The surface this binder covers on the ketosteroid isomerase-like protein of Mycobacterium takes in one face of a helix, a neighbouring strand and loop, and a short stretch near the C-terminus. The binder is a 125-residue nanobody with three binding loops, CDR1, CDR2 and CDR3. All structures and binding outcomes here come from computation, and none has been measured.

Target sequence: MTDSAPNNADRIRTLLQAVDNADNDTIATCTAKDVHFRFGNAPPTKTRSELLAAAGSFRGAIAALRHTILNMWDVDGDTVIATMDVYYRRLDGRELNLPCCNIFRVDNGLVVDYLIYMDVNPVTAA

Starting nanobody: QVQLVESGGGSVQAGGSLRLSCAASGSLFLIGGMGWFRQAPGKEREGVAALRRYTSSTYYANSVKGRFTVSLDNAKNTVYLQMNSLKPEDTALYYCAAWYGLVDDSDWETTVAYWGQGTQVTVSA

Co-folded model of the target and the binder:
């Protein structure tokens, strides 16, 4: 019975809230040192340090973001699939809500794969 | 992937000027920093100048402050190095570099995600 320990879905909720808040300490606590991170068409990162740097750089390109999780599925004991709407405010003031799917793999309570599938073009286009 | 292509190297007499260019292509939205390193013969590669893409922050090696200016053309995704008052000790192979983020002052090279092929600068006395 797993009623009191964080399950993988709770770990992902914690991680995404930390991303919303730019809480790098919590992001680091949630992720493996060698976490594989892929954000759309961008080249993947292969370490926690690269993930934090890439996330920080993307955060500098926008004014705000917030995940609203719509569905979560725990699969095979180690995989979480989450669908969501992601709110963005661009630096030019334009606001967007975009559909997004994330796939996470969790090993020993740490995220080892963090895969973001979305069309990021509306966020980054001129 | 990210691709970096340098141009603008060449030979110039001491006191002269050159402008290096580095055109970046590919999916750049996670790249937070770009800049320049150089390697003279028999020496270790050293950081020269860097900038953050989404702020006005720039960084320079002490040996080039006041003489070199790094800048970015966002429309062309091209970073420039304007080199004025060139000295023979500026002779080196100059590399464009890109980062996911800038590390602090003490460790520019270790987080370089992408390197260009380099362009030669030769400054004659």
């Amino acid at each position: 019975m797993t009623d009191s320990a964080p399950n993988n879905a709770d770990r992902i909720r914690t991680l995404l809230q930390a991303v919303d808040n730019a809480d790098n300490d919590t992001i680091a606590t949630c992720t493996a040192k060698d976490v594989h991170f892929r954000f759309g068409n961008a080249p993947p990162t292969k370490t926690r340090s690269e993930l934090l740097a890439a996330a920080g750089s993307f955060r500098g390109a926008i004014a705000a973001l917030r995940h609203t999780i719509l569905n979560m599925w725990d699969v095979d004991g180690d995989t979480v699939i989450a669908t969501m709407d992601v709110y963005y405010r661009r630096l030019d003031g334009r606001e967007l809500n975009l559909p997004c799917c994330n796939i996470f793999r969790v090993d020993n309570g740490l995220v080892v794969d963090y895969l973001i599938y979305m069309d990021v073009n509306p966020v980054t286009a001129a | 992937q990210v691709q970096l292509v340098e141009s603008g190297g060449g030979s110039v007499q001491a006191g002269g000027s050159l402008r290096l260019s580095c055109a970046a292509s590919g999916s750049l939205f996670l790249i937070g920093g770009m800049g320049w390193f150089r390697q003279a013969p028999g020496k270790e590669r050293e950081g020269v100048a860097a900038l953050r893409r989404y702020t006005s922050s720039t960084y320079y090696a002490n040996s080039v402050k006041g003489r070199f200016t790094v800048s970015l053309d966002n429309a062309k995704n091209t970073v420039y190095l304007q080199m004025n008052s060139l000295k023979p000790e500026d002779t080196a192979l100059y590399y464009c570099a890109a980062w996911y983020g800038l590390v602090d002052d003490s460790d520019w090279e270790t987080t370089v995600a992408y390197w260009g092929q380099g362009t030669q600068v030769t400054v004659s006395a």

Residues are numbered sequentially along each chain, not by an antibody scheme. Each round makes one or two replacements in the template, meaning the best design so far, and is judged against it. The starting nanobody is the first template.

The binder's Leu30, in CDR1, rests against the target's Phe39, Ala42, Ala54 and Phe58. Is L30G likely to hurt the interaction?

Yes, it is predicted to hurt badly, and the template stays. The variant has no reliable modelled position on the target. Glycine has no side chain, so it probably leaves a gap in the nonpolar patch between strand and helix.

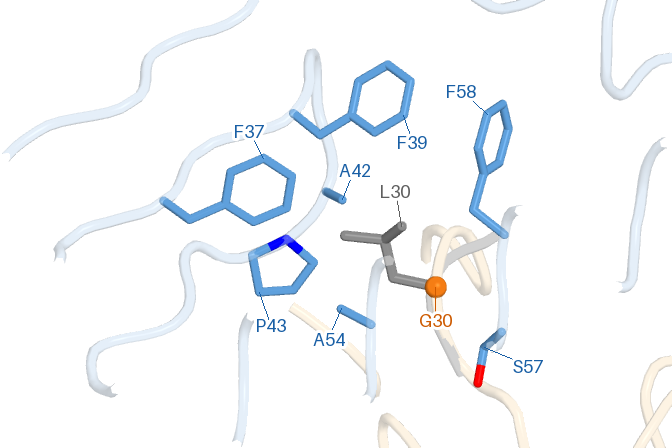
L30G is laid onto the template's pose near target Phe39, Ala42, Ala54 and Phe58, with the old residue gray, the new one orange and the target's residues blue. Each close-up shows one of several predicted models, with close polar atoms joined by dashes; the discussion ignores those that don't recur across predictions.

L30S puts serine against those same four target residues. Would you rate it positive, negative or null for predicted affinity?

Negative, most likely, and by a wide margin. Again no trustworthy complex emerges. A short, polar side chain is presumably a poor partner for phenyl rings and methyl groups, and Leu30 is kept.

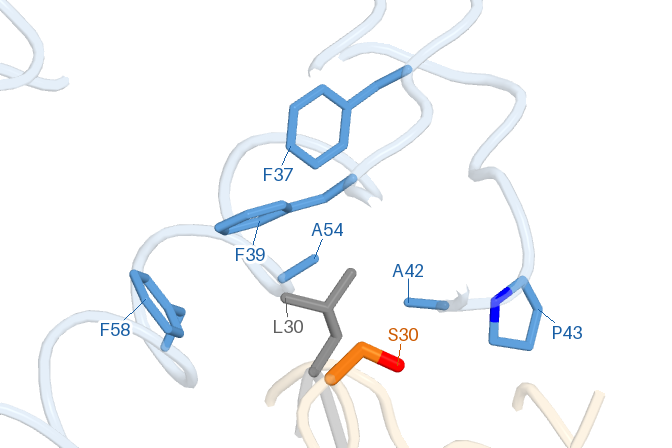
L30S is laid onto the template's pose beside target Phe39, Ala42, Ala54 and Phe58.

In CDR3, the binder's Tyr100 lies against target Thr45, Glu50, Ala53 and Ala54, while its backbone hydrogen-bonds to Ser57. Would you expect Y100A to loosen the binder's hold?

Yes, the predicted hold loosens greatly, so tyrosine stays. The variant cannot be placed with confidence. Alanine offers the same backbone, which suggests that the loss comes from removing the broad side chain that covers the helix.

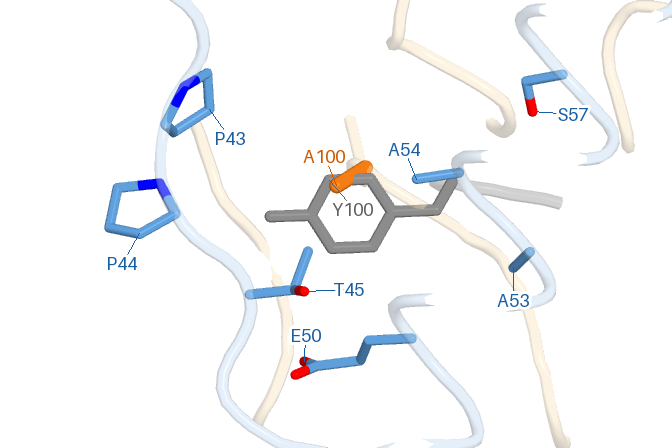
Y100A is shown with target Thr45, Glu50, Ala53, Ala54 and Ser57.

The binder's Phe29, in CDR1, nestles among target Phe39, Ala42, Phe58, Val120 and Thr124. What do you predict for complex formation when F29L is paired with Y100M on the helix face?

Complex formation is predicted to be strongly disfavoured, and the pair is dropped. No dependable pose is found. Both new side chains are hydrophobic but lack a flat ring, so shape may matter, though the cost cannot be assigned to either alone.

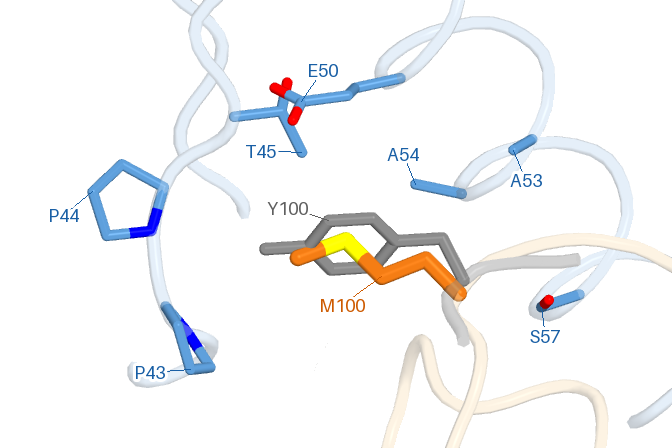
Y100M is shown near target Thr45, Glu50, Ala53 and Ala54.

L30F places a ring in the nonpolar patch around target Phe39, and Y100I replaces the ring lying over target Ala53 and Ala54. Does this variant hold on more tightly in the model?

Seemingly not; its predicted grip loosens sharply, and the template stands. Its placement is too uncertain to give contacts. Phenylalanine might crowd the space that leucine fits, isoleucine might cover too little helix, or both.

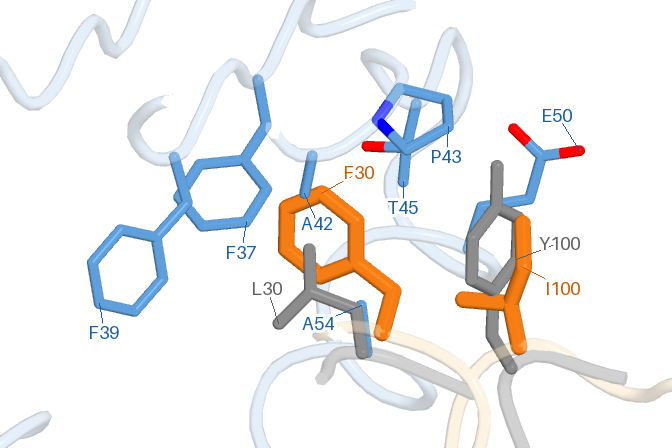
L30F and Y100I are laid onto the template's pose among target Phe39, Ala42, Thr45, Glu50 and Ala54.

F29V replaces the binder's ring beside target Phe39 and Phe58, while G101S alters a CDR3 glycine that only grazes target Ala53 and Ser57. Is the pair likely to hurt the interaction?

Yes, the computed harm is large, and neither replacement is kept. No convincing arrangement appears. Valine may be too short to fill the ring's pocket, although serine could share the blame.

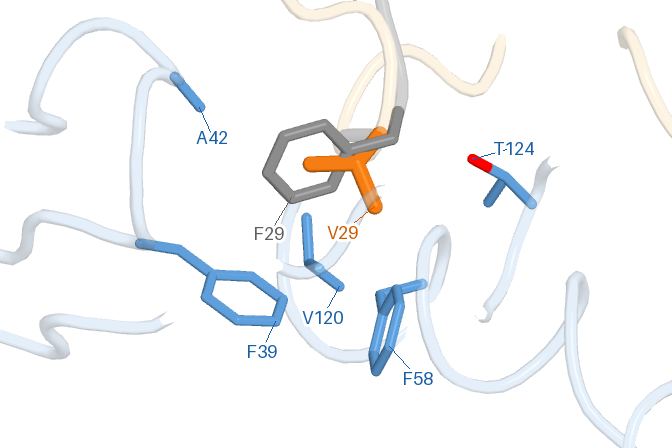
F29V is shown with target Phe39, Ala42, Phe58, Val120 and Thr124.

G101L, on its own, changes that glycine at the edge of target Ala53 and Ser57. Is it positive, negative or null for predicted affinity?

Negative, most likely, so glycine remains. The model settles on no clear pose. There may be little room for leucine so near the helix, or the loop may need glycine's flexibility next to the binder's Tyr100.

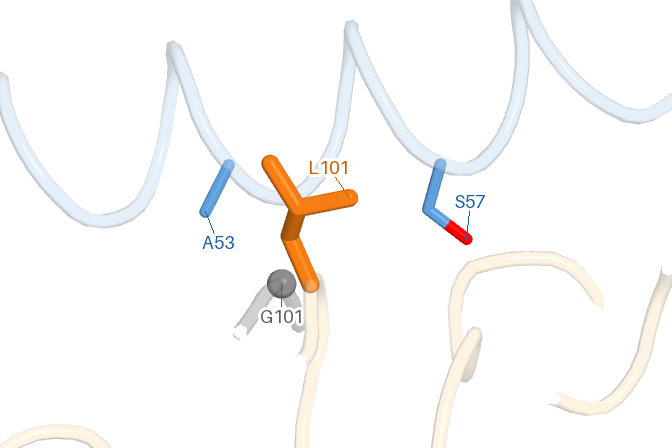
G101L is shown beside target Ala53 and Ser57.

The binder's Tyr54, in CDR2, leans on target Gly60 and Ala61. Would you expect Y54L to loosen the hold?

Yes, the modelled hold loosens, and the template is unchanged. The new contacts cannot be read reliably. Glycine and alanine make a fairly flat stretch of helix, which plausibly suits a ring better than a branched side chain.

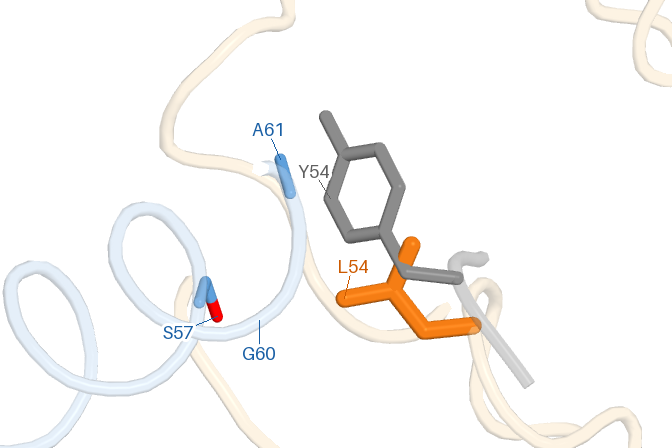
Y54L is shown with target Ser57, Gly60 and Ala61.

Neither Leu28 in the binder's CDR1 nor Thr110 in its CDR3 keeps up any contact with the target. What do you predict for complex formation with L28I and T110S together?

Complex formation is predicted to be favoured, and this variant becomes the template. Neither new residue touches the target consistently, and a hydrogen bond from the binder's Gly32 backbone to target Ser57 drops out. The contacts do not explain the gain, and neither replacement can be credited separately.

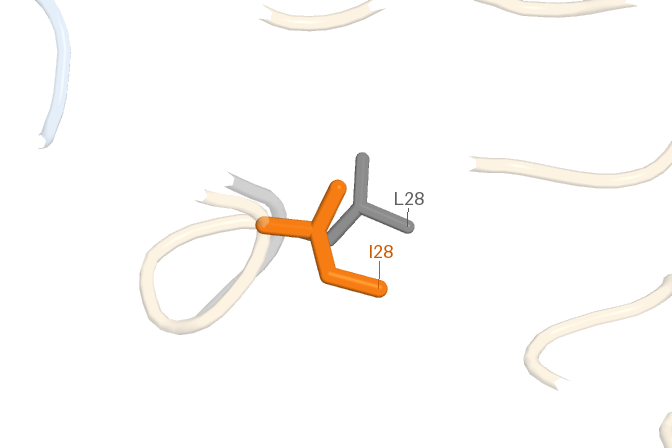
L28I is shown with no target residue near enough to be drawn.

Y100I now comes alone, replacing the tyrosine that spans target Thr45, Glu50, Ala53 and Ala54. Is this variant expected to hold on more tightly?

Seemingly not; its computed grip is far looser, and tyrosine is retained. No credible pose results. Isoleucine branches close to the backbone and probably cannot match the ring's reach, a shortfall that could also account for the earlier result with L30F.

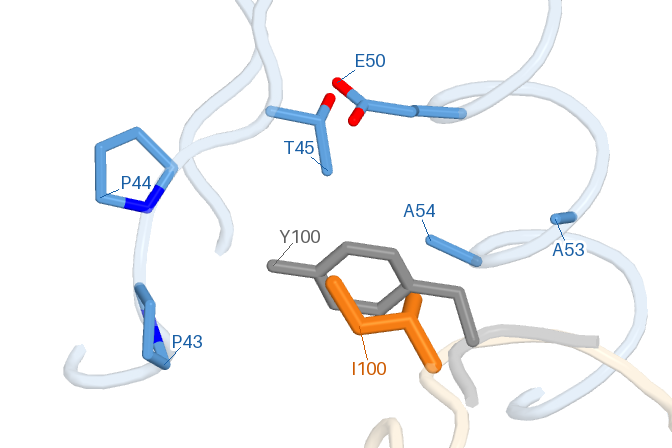
Y100I is shown near target Thr45, Glu50, Ala53 and Ala54.

F29Y adds a hydroxyl to the binder's ring amid target Phe39, Ala42, Phe58, Val120 and Thr124. Is it likely to hurt the interaction?

No, it is predicted to help, and Tyr29 joins Ile28 and Ser110 in the template. The ring keeps its neighbours, and the residue now hydrogen-bonds to the backbone of target Phe39, Asn41 and Ala42. Meanwhile the binder's Ser27 loses its bond to the Asn41 backbone. The likely advantage is that tyrosine satisfies both the pocket's nonpolar walls and the polar backbone along its edge.

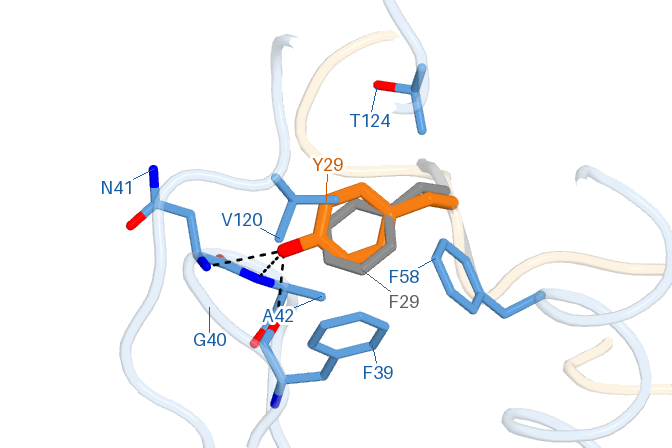
F29Y is shown among target Phe39, Asn41, Ala42, Phe58, Val120 and Thr124.

Y100I again replaces the ring on the target's helix, this time with T111D at a CDR3 position that has no lasting target contact. Is the pair positive, negative or null for predicted affinity?

Negative, most likely, and it is set aside. Ile100 keeps target Ala53, Ala54 and the backbone bond to Ser57, but no longer reaches Thr45 or Glu50. The binder's Leu30 gains a backbone bond to Ser57, while Asp111 finds no steady partner on the target. The smaller footprint at position 100 is the probable cost.

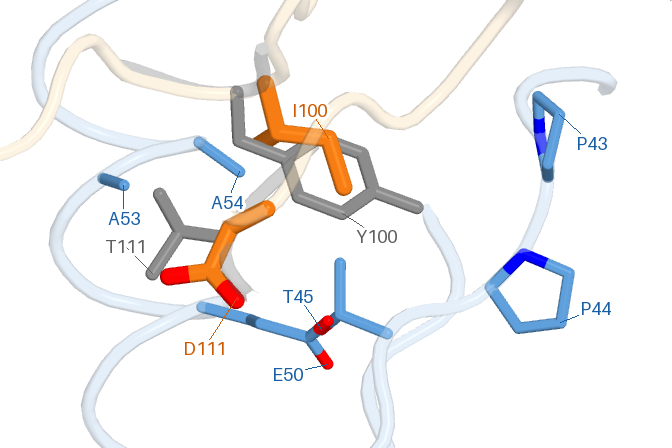
Y100I and T111D are shown with target Thr45, Glu50, Ala53 and Ala54.

Y54G removes the CDR2 side chain that covers target Gly60 and Ala61. Would you expect it to loosen the hold?

Yes, the predicted hold loosens, so Tyr54 stays. Gly54 makes no sustained contact with the target. Since leucine also falls short here, the broad face of the ring seems to be what counts.

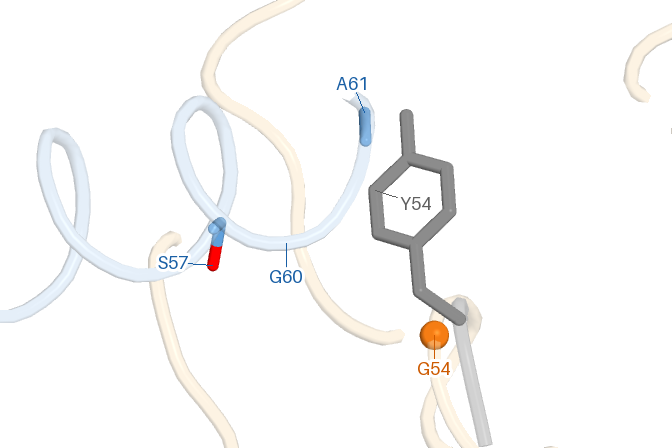
Y54G is shown beside target Ser57, Gly60 and Ala61.

Y29F takes away the hydroxyl that meets the backbone of target Phe39, Asn41 and Ala42, and W99G removes a CDR3 tryptophan with no regular target contact. What do you predict for complex formation?

It is predicted to be heavily disfavoured, and both replacements are discarded. Phe29 still fills the pocket but lacks the hydrogen bonds, the binder's Leu30 picks up target Phe58, and Gly99 stays out of the interface. Undoing F29Y probably explains part of the loss. The tryptophan may also support the shape of CDR3.

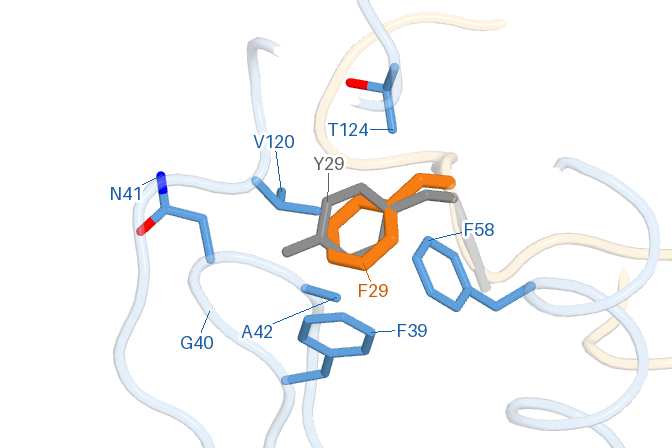
Y29F is shown with target Phe39, Asn41, Ala42 and Phe58.

The binder's Tyr114, in CDR3, sits against target Pro43. Does a variant combining Y114Q with Y29F in the pocket hold on more tightly in the model?

Seemingly not; its predicted grip loosens greatly, and the template stands. Phe29 again lacks the hydrogen bonds, and Gln114 lets go of Pro43. The binder's Tyr100 gains bonds to the backbone of target Pro43 and Pro44, and its Leu30 meets Phe58, but these evidently do not compensate. Aromatic rings stack well on proline, so both replacements may contribute.

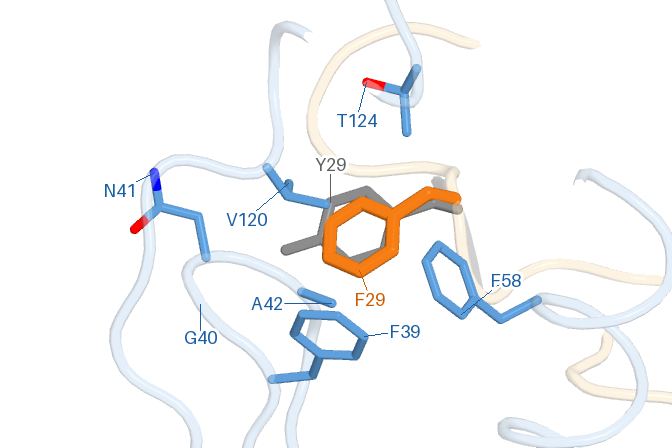
Y29F is shown near target Phe39, Asn41, Ala42, Val120 and Thr124.

Y54G takes the ring off target Gly60 and Ala61, while W99G replaces the binder's tryptophan outside the interface. Is this combination likely to hurt the interaction?

Yes, it is predicted to hurt severely and is not carried forward. Neither glycine engages the target. The drop exceeds that of Y54G alone on the same template, which points to a role for Trp99, perhaps in bracing the loop that presents Tyr100.

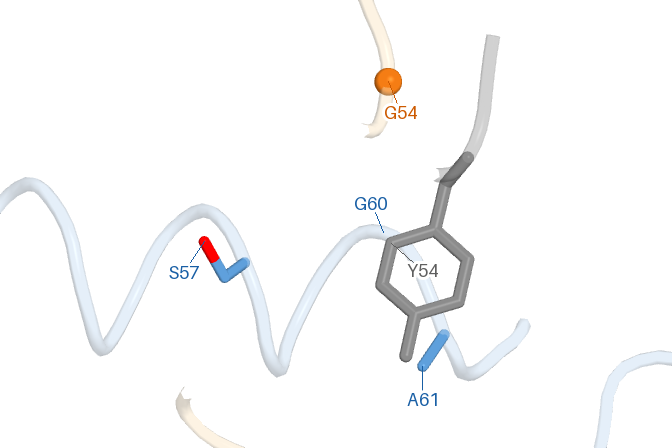
Y54G is shown with target Ser57, Gly60 and Ala61.

Y100I is made alone on the template containing Tyr29, where Tyr100 still covers target Thr45, Glu50, Ala53 and Ala54. Is it positive, negative or null for predicted affinity?

Strongly negative, most likely, and the template is kept. Ile100 retains Ala53, Ala54 and the backbone bond to Ser57 but loses Thr45 and Glu50, and the binder's Tyr29 slips off target Thr124. The binder's Ser27 regains its bond to the target's Asn41 backbone, and its Leu30 backbone bonds to Ser57. Lost reach is again the likely cause. The loss is milder when T111D is present, which the contacts do not clearly explain.

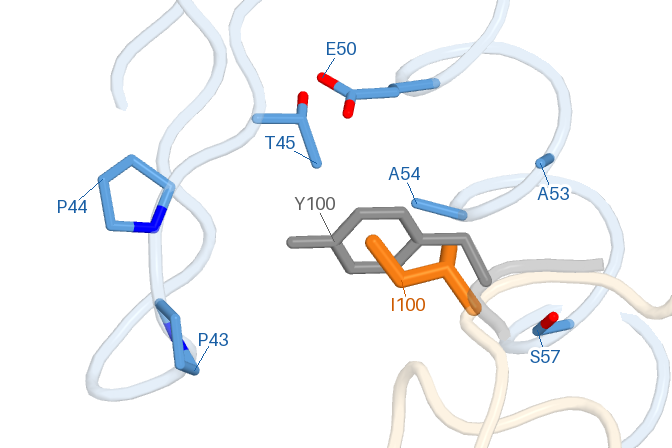
Y100I is shown with target Thr45, Glu50, Ala53, Ala54 and Ser57.

The best design overall carries L28I, F29Y and T110S. It is predicted to bind far better than the starting nanobody, with moderate confidence in the modelled interface.

Final nanobody: QVQLVESGGGSVQAGGSLRLSCAASGSIYLIGGMGWFRQAPGKEREGVAALRRYTSSTYYANSVKGRFTVSLDNAKNTVYLQMNSLKPEDTALYYCAAWYGLVDDSDWESTVAYWGQGTQVTVSA

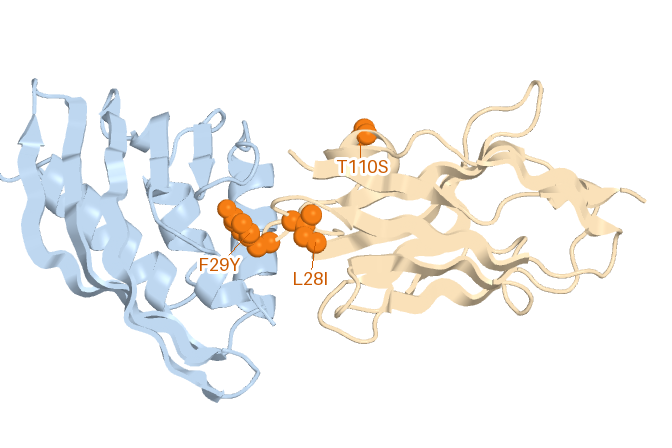
The whole final complex is shown with the target pale blue, the binder pale orange and the side chains from L28I, F29Y and T110S as orange spheres.

Against this target, the predictions favour an interface carried by binder positions 29, 30, 54 and 100. Position 29 does best with tyrosine, whose ring fits beside target Phe39 and Phe58 while its hydroxyl can reach the nearby backbone. Position 30 suits leucine on the adjoining nonpolar patch. Tyrosines at 100 and 54 cover the small side chains of the helix, with Tyr100 extending to target Thr45 and Glu50.

The predictions also favour keeping the binder's Trp99 and Gly101, the Ile28 and Ser110 pair and, less certainly, Tyr114 against target Pro43. They argue against glycine or serine at position 30, bulk at 101, and giving up the rings at 54, 100 and probably 29, even for other hydrophobic side chains.